Q: How does a small helical binder grip a site where greasy side chains lie among charged ones, and exposed backbone needs hydrogen-bond partners? The target is immunity protein 45 of a polymorphic toxin system from Krasilnikovia cinnamomea.

Target sequence: MPEKDGTVKHQGKVATPRVSAAAWTELTGYRAEYLSRGTVLRCPADYPYESVVDFLLIEDLESPSGFSLLVATGYKAGITLVRLPAEALLLRDGIRAVDRAWLVANWNAWIYERGPEGVLVAENYLAIDDPGDRDHG

Starting 71-residue minibinder: MSETARRLLRALERVLRKDFPGALQFHEHLTPEEKIRYAGSLLARFEERDSEEWREFRREYEAYQREAARQ

Computed backbone of the complex, before any changes:
């Protein structure tokens, strides 16, 4: 590739650390007993959502469990999907989170009619480093 | 809104309250038209449901569709 050899290399600076894309795993096979605030649940979906919808787990002092799911993507983004009931709360050894077993067992009644199979989990939305190093061309 | 649409929306709410109680809060954010379209999607996904509430819901949806087709 001769054009590569003819290009001035952009060197002399340490690039900022890169943040990887979110690691998605299946909800039904998720190893942790709980889901913490900031967790993202990515679901196959139908109207009134797009073909995929993300729900974001947020702290919500108005919820009986202290947690709610927020619609994070699409036309309905920003709407609180559901305030999770007291039974969803896991309190153990200083941990305050949503009980994964409860969430899986009650997914259809409480969260969404599609799932829990096919639902993906990420611990958070990861920021991706600005590839601004490309700005200098 | 027509009386058939009102009956359909009441039937939808009864199904949600029985089988999907977590959906009631989100449902309040939908317009009547969105709810009716959602009702169609829900019935298509759960064709096998056979409770009294689901049978009534299906009947009301079919009645709504017949009236809409007549217009």
């Amino acid at each position: 590739m001769p054009e590569k050899d003819g290009t001035v290399k952009h060197q002399g600076k340490v690039a900022t650390p890169r943040v990887s894309a979110a690691a998605w795993t299946e909800l039904t096979g998720y190893r942790a007993e709980y889901l913490s605030r900031g967790t993202v649940l990515r679901c196959p979906a139908d109207y009134p959502y797009e073909s995929v919808v993300d729900f974001l787990l947020i702290e919500d002092l108005e919820s009986p469990s202290g947690f709610s799911l927020l619609v994070a993507t699409g036309y309905k983004a920003g709407i609180t999907l559901v305030r999770l009931p007291a039974e969803a709360l896991l309190l153990r050894d200083g941990i305050r989170a949503v009980d994964r077993a409860w969430l899986v067992a009650n997914w259809n009644a409480w969260i969404y009619e599609r799932g829990p199979e096919g639902v993906l989990v990420a611990e958070n939305y990861l920021a991706i480093d600005d590839p601004g190093d490309r700005d200098h061309g | 809104m027509s009386e058939t649409a009102r009956r359909l929306l009441r039937a939808l709410e009864r199904v949600l309250r029985k089988d999907f109680p977590g959906a009631l809060q989100f449902h309040e954010h939908l317009t009547p038209e969105e709810k009716i379209r959602y009702a169609g999607s829900l019935l298509a996904r759960f064709e096998e449901r056979d409770s009294e509430e689901w049978r009534e819901f299906r009947r009301e949806y079919e009645a709504y569709q017949r009236e809409a087709a007549r217009q």

A: It has to cover nonpolar surface while satisfying the polar groups it buries. The structures and binding outcomes here are all predictions, with no measurements behind them. Every change is in the binder, and each mutant is compared with the baseline, the best design so far.

Q: Phe20 touches target Asn108 and Glu113, Phe26 meets target Pro48, Tyr49, Lys76, Ile79 and Leu81, and His29 rests on that same Ile79. Do Phe20Met, Phe26Val and His29Val together improve or worsen binding?

A: They greatly worsen predicted binding, and no reliable pose emerges. Two valines in helix 2 may leave the nonpolar patch poorly covered, though no single change can be blamed.

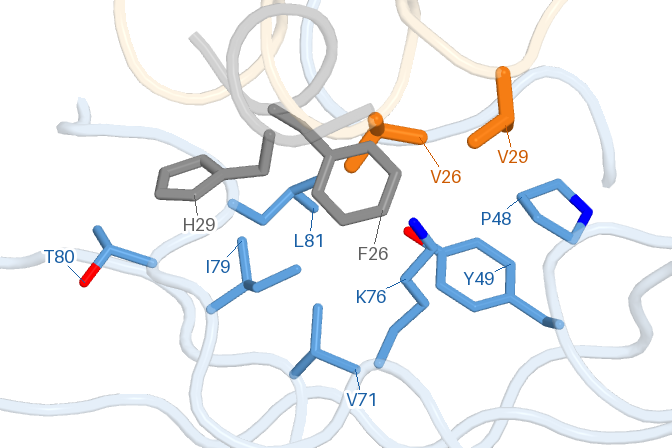
Phe26Val and His29Val near target Tyr49, Ile79 and Leu81, with old side chains gray, new ones orange and target residues blue. Only one of the repeated predictions is pictured each time, with dashes for its possible hydrogen bonds; a bond that most other predictions lack is treated as absent in the text.

Q: Gln25 lies against target Arg83 and hydrogen-bonds to its backbone. Is a mutant with Gln25Ile, plus Phe20Ile beside target Asn108 and Glu113, a stronger binder?

A: No, it is predicted to be weaker, and its placement is uncertain. Isoleucine's side chain cannot make glutamine's hydrogen bond, but losing the ring at position 20 could also matter.

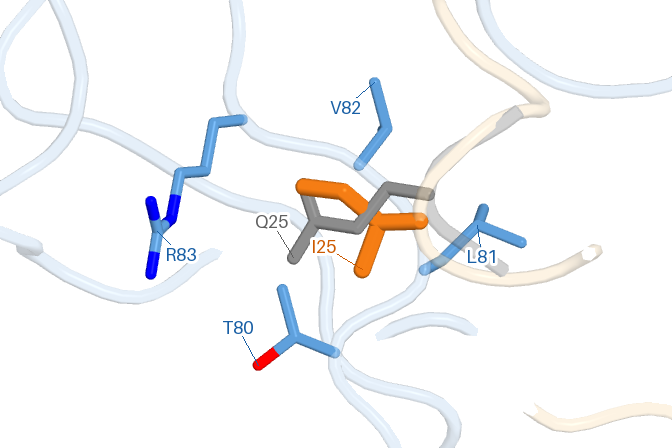
Gln25Ile beside target Thr80 through Arg83.

Q: Leu42, in helix 3, touches target Glu113. Evaluate Leu42Val with Phe20Met and Phe26Val, which replace the rings on target Glu113 and Ile79.

A: Predicted affinity decreases, with no dependable bound structure. All three side chains shrink, so they plausibly bury less surface.

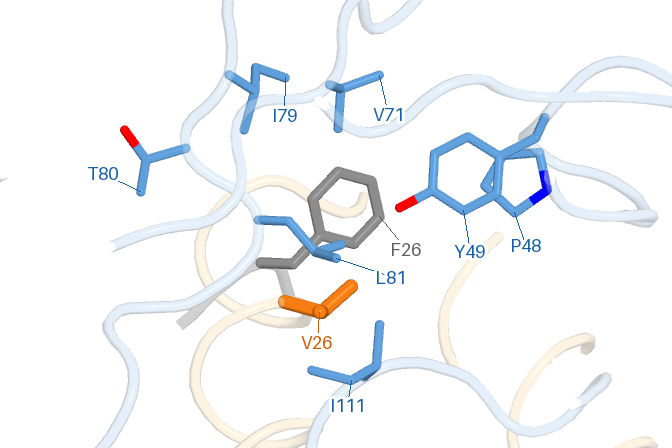
Phe26Val facing target Pro48, Tyr49, Ile79 and Leu81.

Q: Ala23 only grazes target Trp110. Is binding worse or better with Ala23Lys, plus Phe20Ile in the loop touching target Asn108 and Glu113?

A: Far worse, by prediction. The mutant has no trustworthy pose, so contacts cannot explain the loss.

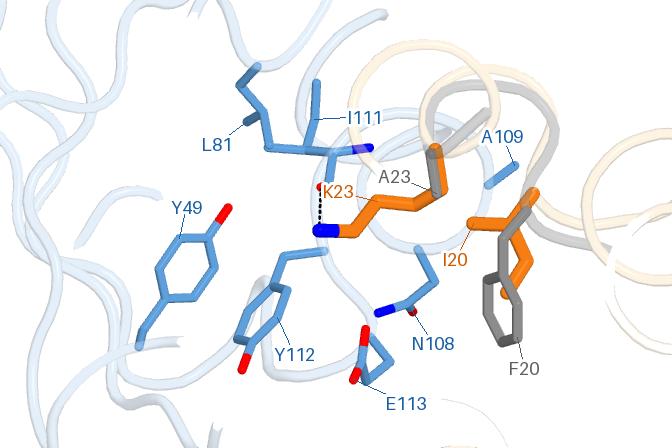
Ala23Lys and Phe20Ile near target Asn108, Ala109 and Glu113.

Q: Gln25 bonds to target Arg83, Leu30 touches target Pro48, and Glu34 and Arg37 lean on target Tyr47, with Glu34 also salt-bridging target Lys76. Give me a call on Gln25Leu, Leu30Tyr, Glu34Asp and Arg37Leu: keep, cut, or indifferent?

A: Cut; modelled binding worsens sharply, and the pose is unresolved. The shorter aspartate might strain the salt bridge, or tyrosine might crowd the target loop.

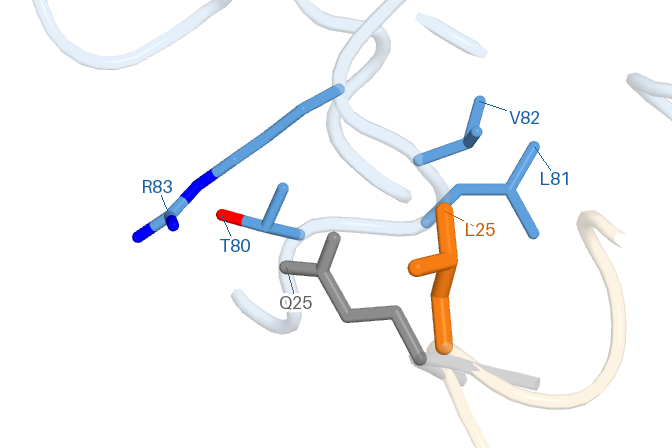
Gln25Leu, laid onto the earlier design's pose, beside target Thr80 through Arg83.

Q: Phe20 and Phe46 both reach target Glu113 from loops. Do Phe20Val and Phe46Trp reduce how well the binder holds on?

A: Yes, the predicted hold is reduced, with no clear docking position. Removing one ring and enlarging the other may spoil the fit around that glutamate.

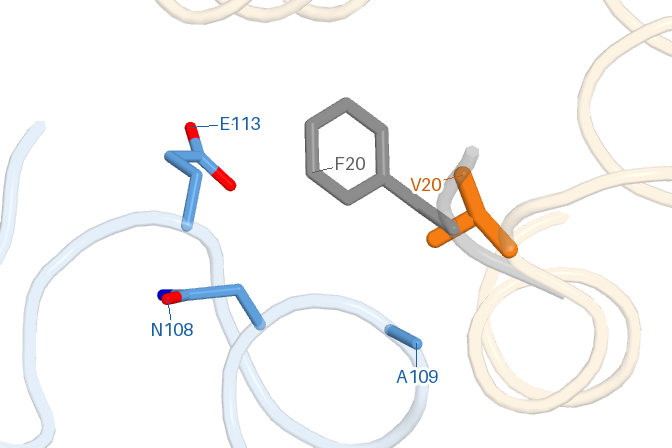
Phe20Val near target Asn108, Ala109 and Glu113.

Q: Gly22 shares a backbone hydrogen bond with target Ala109. Arg45 salt-bridges target Asp46 and touches target Glu113 and Arg114. Do Gly22Trp and Arg45Lys improve or worsen binding?

A: They worsen it severely in the prediction, leaving no credible pose. Glycine lets backbones approach closely, and a bulky indole probably obstructs that, although the lysine may contribute.

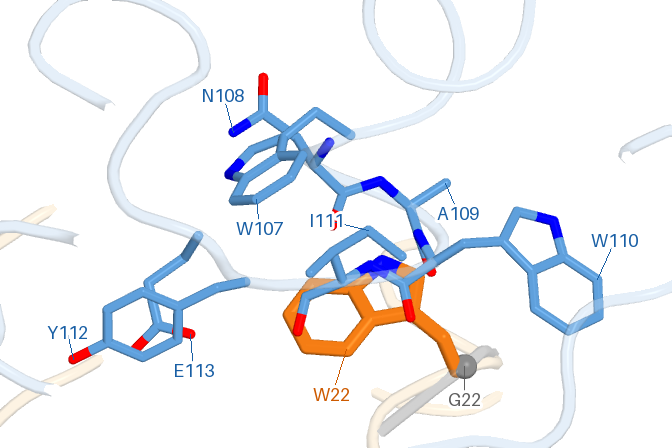
Gly22Trp, laid onto the earlier design's pose, near target Trp107 through Glu113.

Q: Leu30 meets target Pro48, Leu42 meets target Glu113, and Arg45 pairs with target Asp46. Is the Leu30Val, Leu42Met, Arg45Gln mutant a stronger binder?

A: No, it is expected to be much weaker, and its geometry is uncertain. Glutamine cannot form the salt bridge, but altered packing at either leucine is also a possible cause.

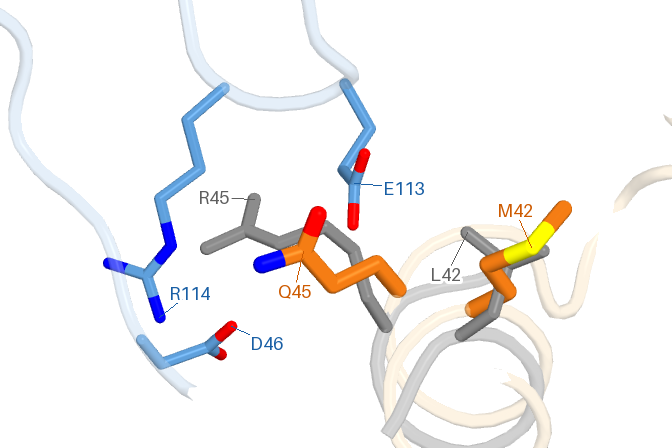
Arg45Gln and Leu42Met near target Asp46, Glu113 and Arg114.

Q: The baseline is still the starting design, with Ala23 grazing target Trp110 and Gln25 bonded to target Arg83. Evaluate the effect of Ala23Lys with Gln25Ile on affinity.

A: Predicted affinity increases, and this becomes the baseline. Lys23 lies on target Trp110 and hydrogen-bonds to the backbone of target Ala109, while Ile25 touches target Thr80. The binder shifts: Gly22 moves its backbone bond from target Ala109 to Arg83, Phe20 gains target Trp110, Phe26 trades target Pro48 for Thr80, and Tyr38 loses its hydrogen bond to target Glu113.

Lysine plausibly suits this spot because its carbon chain can cover a ring while its amine reaches a carbonyl. Each change lost when paired with Phe20Ile, so the accompanying changes seem to matter.

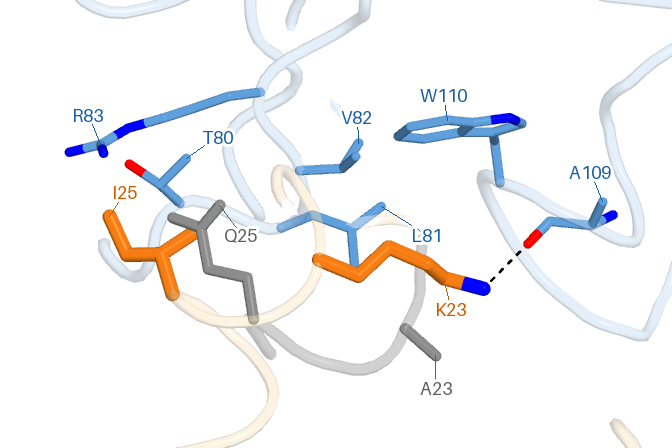
Gln25Ile and Ala23Lys near target Thr80, Arg83, Ala109 and Trp110.

Q: Ile25 now touches target Thr80, and Phe26 covers target Tyr49, Ile79, Thr80 and Leu81. Is binding worse or better with Ile25Glu and Phe26Met?

A: Much worse, as computed, with no settled pose. Placing a charge beside a largely nonpolar patch while removing its aromatic cover is probably costly.

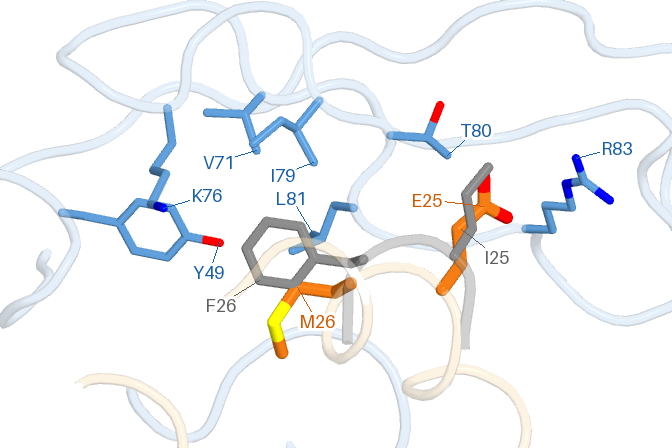
Phe26Met and Ile25Glu near target Tyr49, Ile79, Thr80 and Leu81.

Q: Phe20 sits on target Ala109 and Trp110, while Glu34 touches target Pro48 and pairs with target Lys76. Phe20Tyr with Glu34His: keep, cut, or indifferent?

A: Cut; predicted binding falls steeply, and the binder cannot be placed reliably. Losing the salt bridge is a likely cause, though the added hydroxyl cannot be excluded.

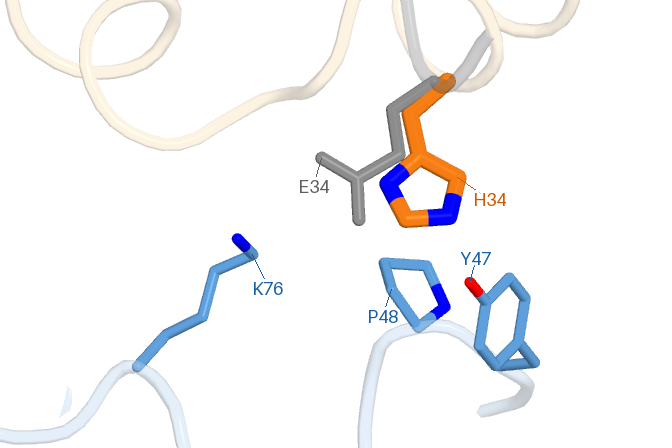
Glu34His, laid onto the earlier design's pose, near target Tyr47, Pro48 and Lys76.

Q: Phe20 and Lys23 both engage target Ala109 and Trp110, and Phe26 covers the patch around target Ile79. Do Phe20Tyr, Lys23Ile and Phe26Leu loosen the hold?

A: Yes, the modelled hold is reduced. Tyr20 keeps the same partners and Ile23 still touches target Trp110, but lysine's hydrogen bond is gone and Leu26 finds no lasting contact. Ile25 leaves target Thr80, while Leu24 picks up target Thr80, Arg83 and a backbone bond with Leu81. Those gains apparently fail to replace the amine and the ring.

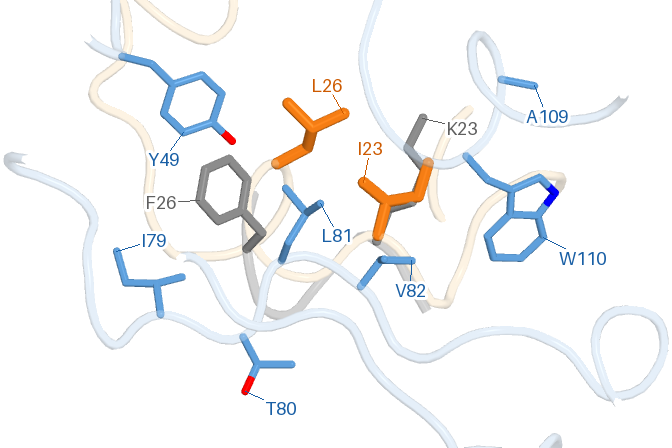
Lys23Ile and Phe26Leu near target Ile79, Leu81, Ala109 and Trp110.

Q: His27 has no regular target partner, while His29 touches target Ile79 and makes a backbone hydrogen bond with target Lys76. Do His27Leu and His29Lys improve or worsen binding?

A: They improve predicted binding, and both join the baseline. Lys29 stays on target Ile79, and Leu27 remains outside the interface. Arg45 gains a hydrogen bond to the backbone of target Asn108, and Phe26 loses target Thr80. Both new residues favor helices more than histidine does, so they may steady helix 2.

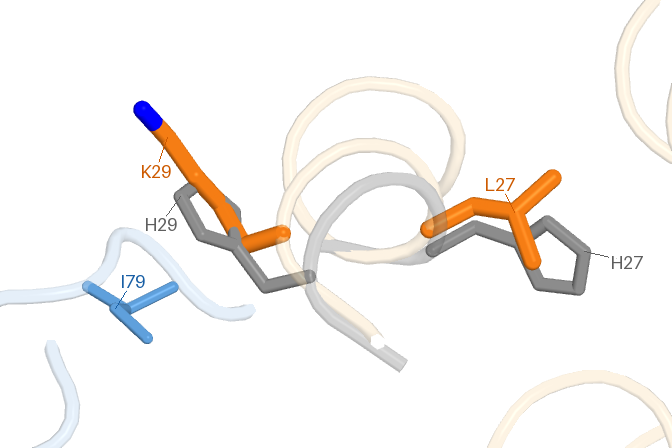
His29Lys and His27Leu with target Ile79.

Q: Gly22 bonds backbone to backbone with target Arg83. Arg37 salt-bridges target Asp46 and lies on target Tyr47, bonding to its backbone. Is the Gly22Trp, Arg37Asn mutant a stronger binder?

A: No, it is predicted to be far weaker, without a convincing pose. Tryptophan may again block the backbone approach, and asparagine lacks arginine's reach and charge.

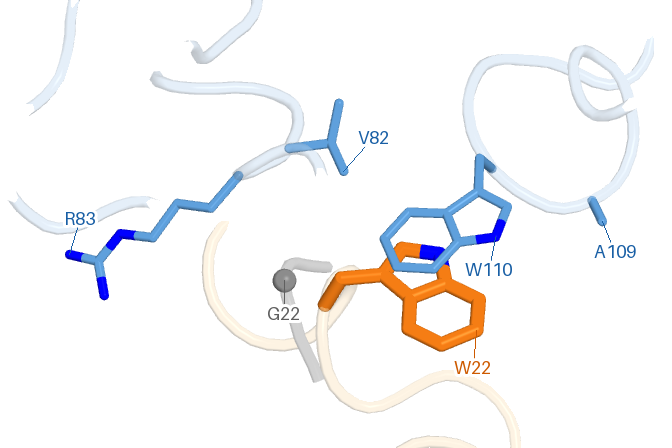
Gly22Trp near target Val82, Arg83, Ala109 and Trp110.

Q: Phe20 still rests on target Ala109 and Trp110; Pro32 and Lys35, in helix 3, make no consistent target contact. Evaluate Phe20Ile, Pro32Val and Lys35Arg.

A: Computed affinity increases, and all three are carried forward. Ile20 keeps both partners, while Val32 and Arg35 gain none. Pro21 now reaches target Trp110. Lys23 shifts its packing from that ring to target Val82, and its hydrogen bond from target Ala109 to the Trp110 backbone. Isoleucine at 20 appeared in losing mutants earlier, so the shifted pose may accommodate it better, or the helix 3 changes may supply the gain.

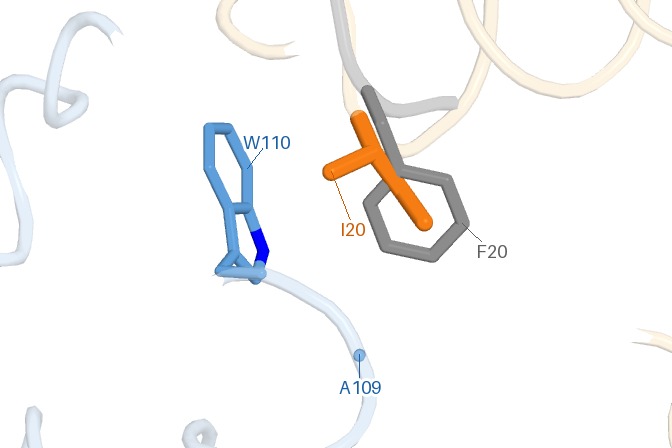
Phe20Ile against target Ala109 and Trp110.

Q: Thr4, in helix 1, lies outside the interface, and Phe46 touches target Asn108 and Ala109. Is binding worse or better with Thr4Val and Phe46Gln?

A: Neither; predicted binding is about the same, so the baseline stays. Val4 finds no partner and Gln46 keeps only target Ala109, suggesting that this ring is dispensable.

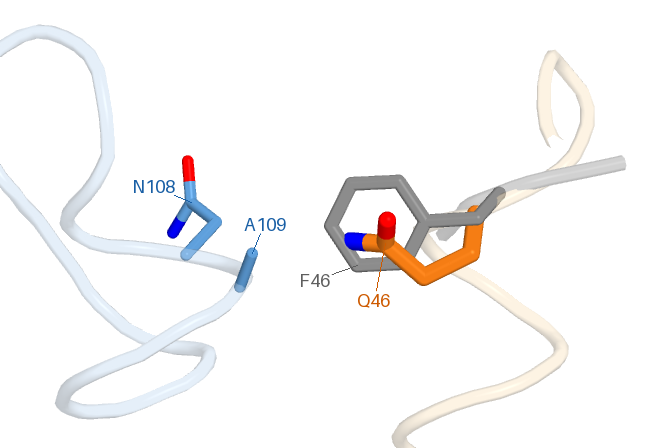
Phe46Gln beside target Asn108 and Ala109.

Q: Arg45 bonds to the backbone of target Asn108 and touches target Glu113, Phe46 meets target Asn108 and Ala109, and Thr4 and Glu47 have no stable target partners. Thr4Val, Arg45Ala, Phe46Gln and Glu47Pro: keep, cut, or indifferent?

A: Keep; predicted binding improves, and all four enter the baseline. Ala45 just brushes target Asn108, Gln46 touches target Ala109, and Val4 and Pro47 stay off the interface. Binder Ser41 now meets target Glu113. Since Thr4Val with Phe46Gln looked neutral, the gain probably involves Arg45Ala, Glu47Pro or both. Alanine may make room for the serine contact, and proline may stiffen the loop.

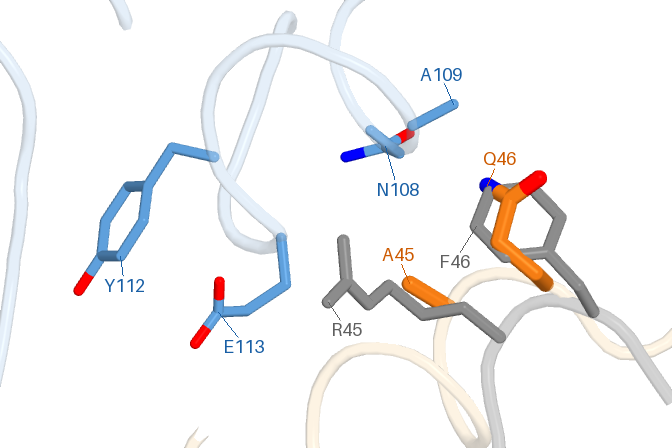
Arg45Ala and Phe46Gln near target Asn108, Ala109, Tyr112 and Glu113.

Q: Which design comes out best overall?

A: That latest baseline, which is predicted to bind far better than the start.

Its sequence: MSEVARRLLRALERVLRKDIPGKLIFLEKLTVEERIRYAGSLLAAQPERDSEEWREFRREYEAYQREAARQ

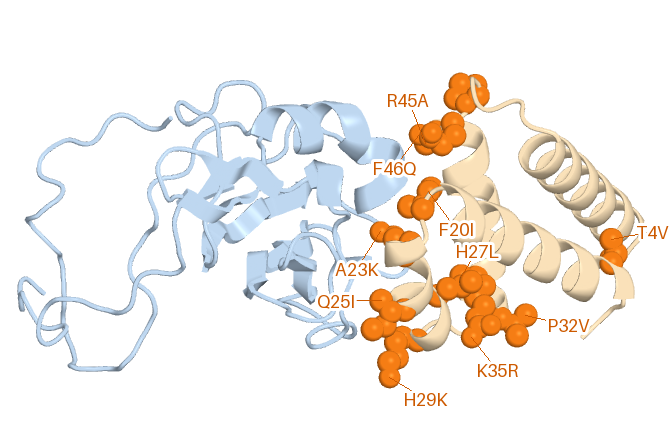
The whole final complex, with the target pale blue, the binder pale orange and side chains that differ from the start as orange spheres.

Q: What does this target want from a binder?

A: The predictions favor a confidently placed interface centered on helix 2. Nonpolar Ile20 and Pro21 cover target Trp110, and tiny Gly22 bonds to the backbone of target Arg83. Lys23 offers a long chain to target Val82 and an amine to the backbone of target Trp110 and Ile111. Nonpolar Ile25 lies on target Thr80 and Arg83, aromatic Phe26 covers target Ile79 and Leu81, and Lys29 also leans on that Ile79.

From helix 3, they favor acidic Glu34 opposite target Lys76, long Arg37 on target Tyr47, and small, polar Ser41 hydrogen-bonding to target Glu113. Binder positions 45 and 46 need neither a charge nor a ring in this design.

They disfavor bulk at binder position 22, a negative charge at 25, loss of the ring at 26, and replacement of Glu34 or Arg37. Each warning is an inference from combined changes, and as Phe20Ile shows, a change found in a losing mutant can still belong in a better one.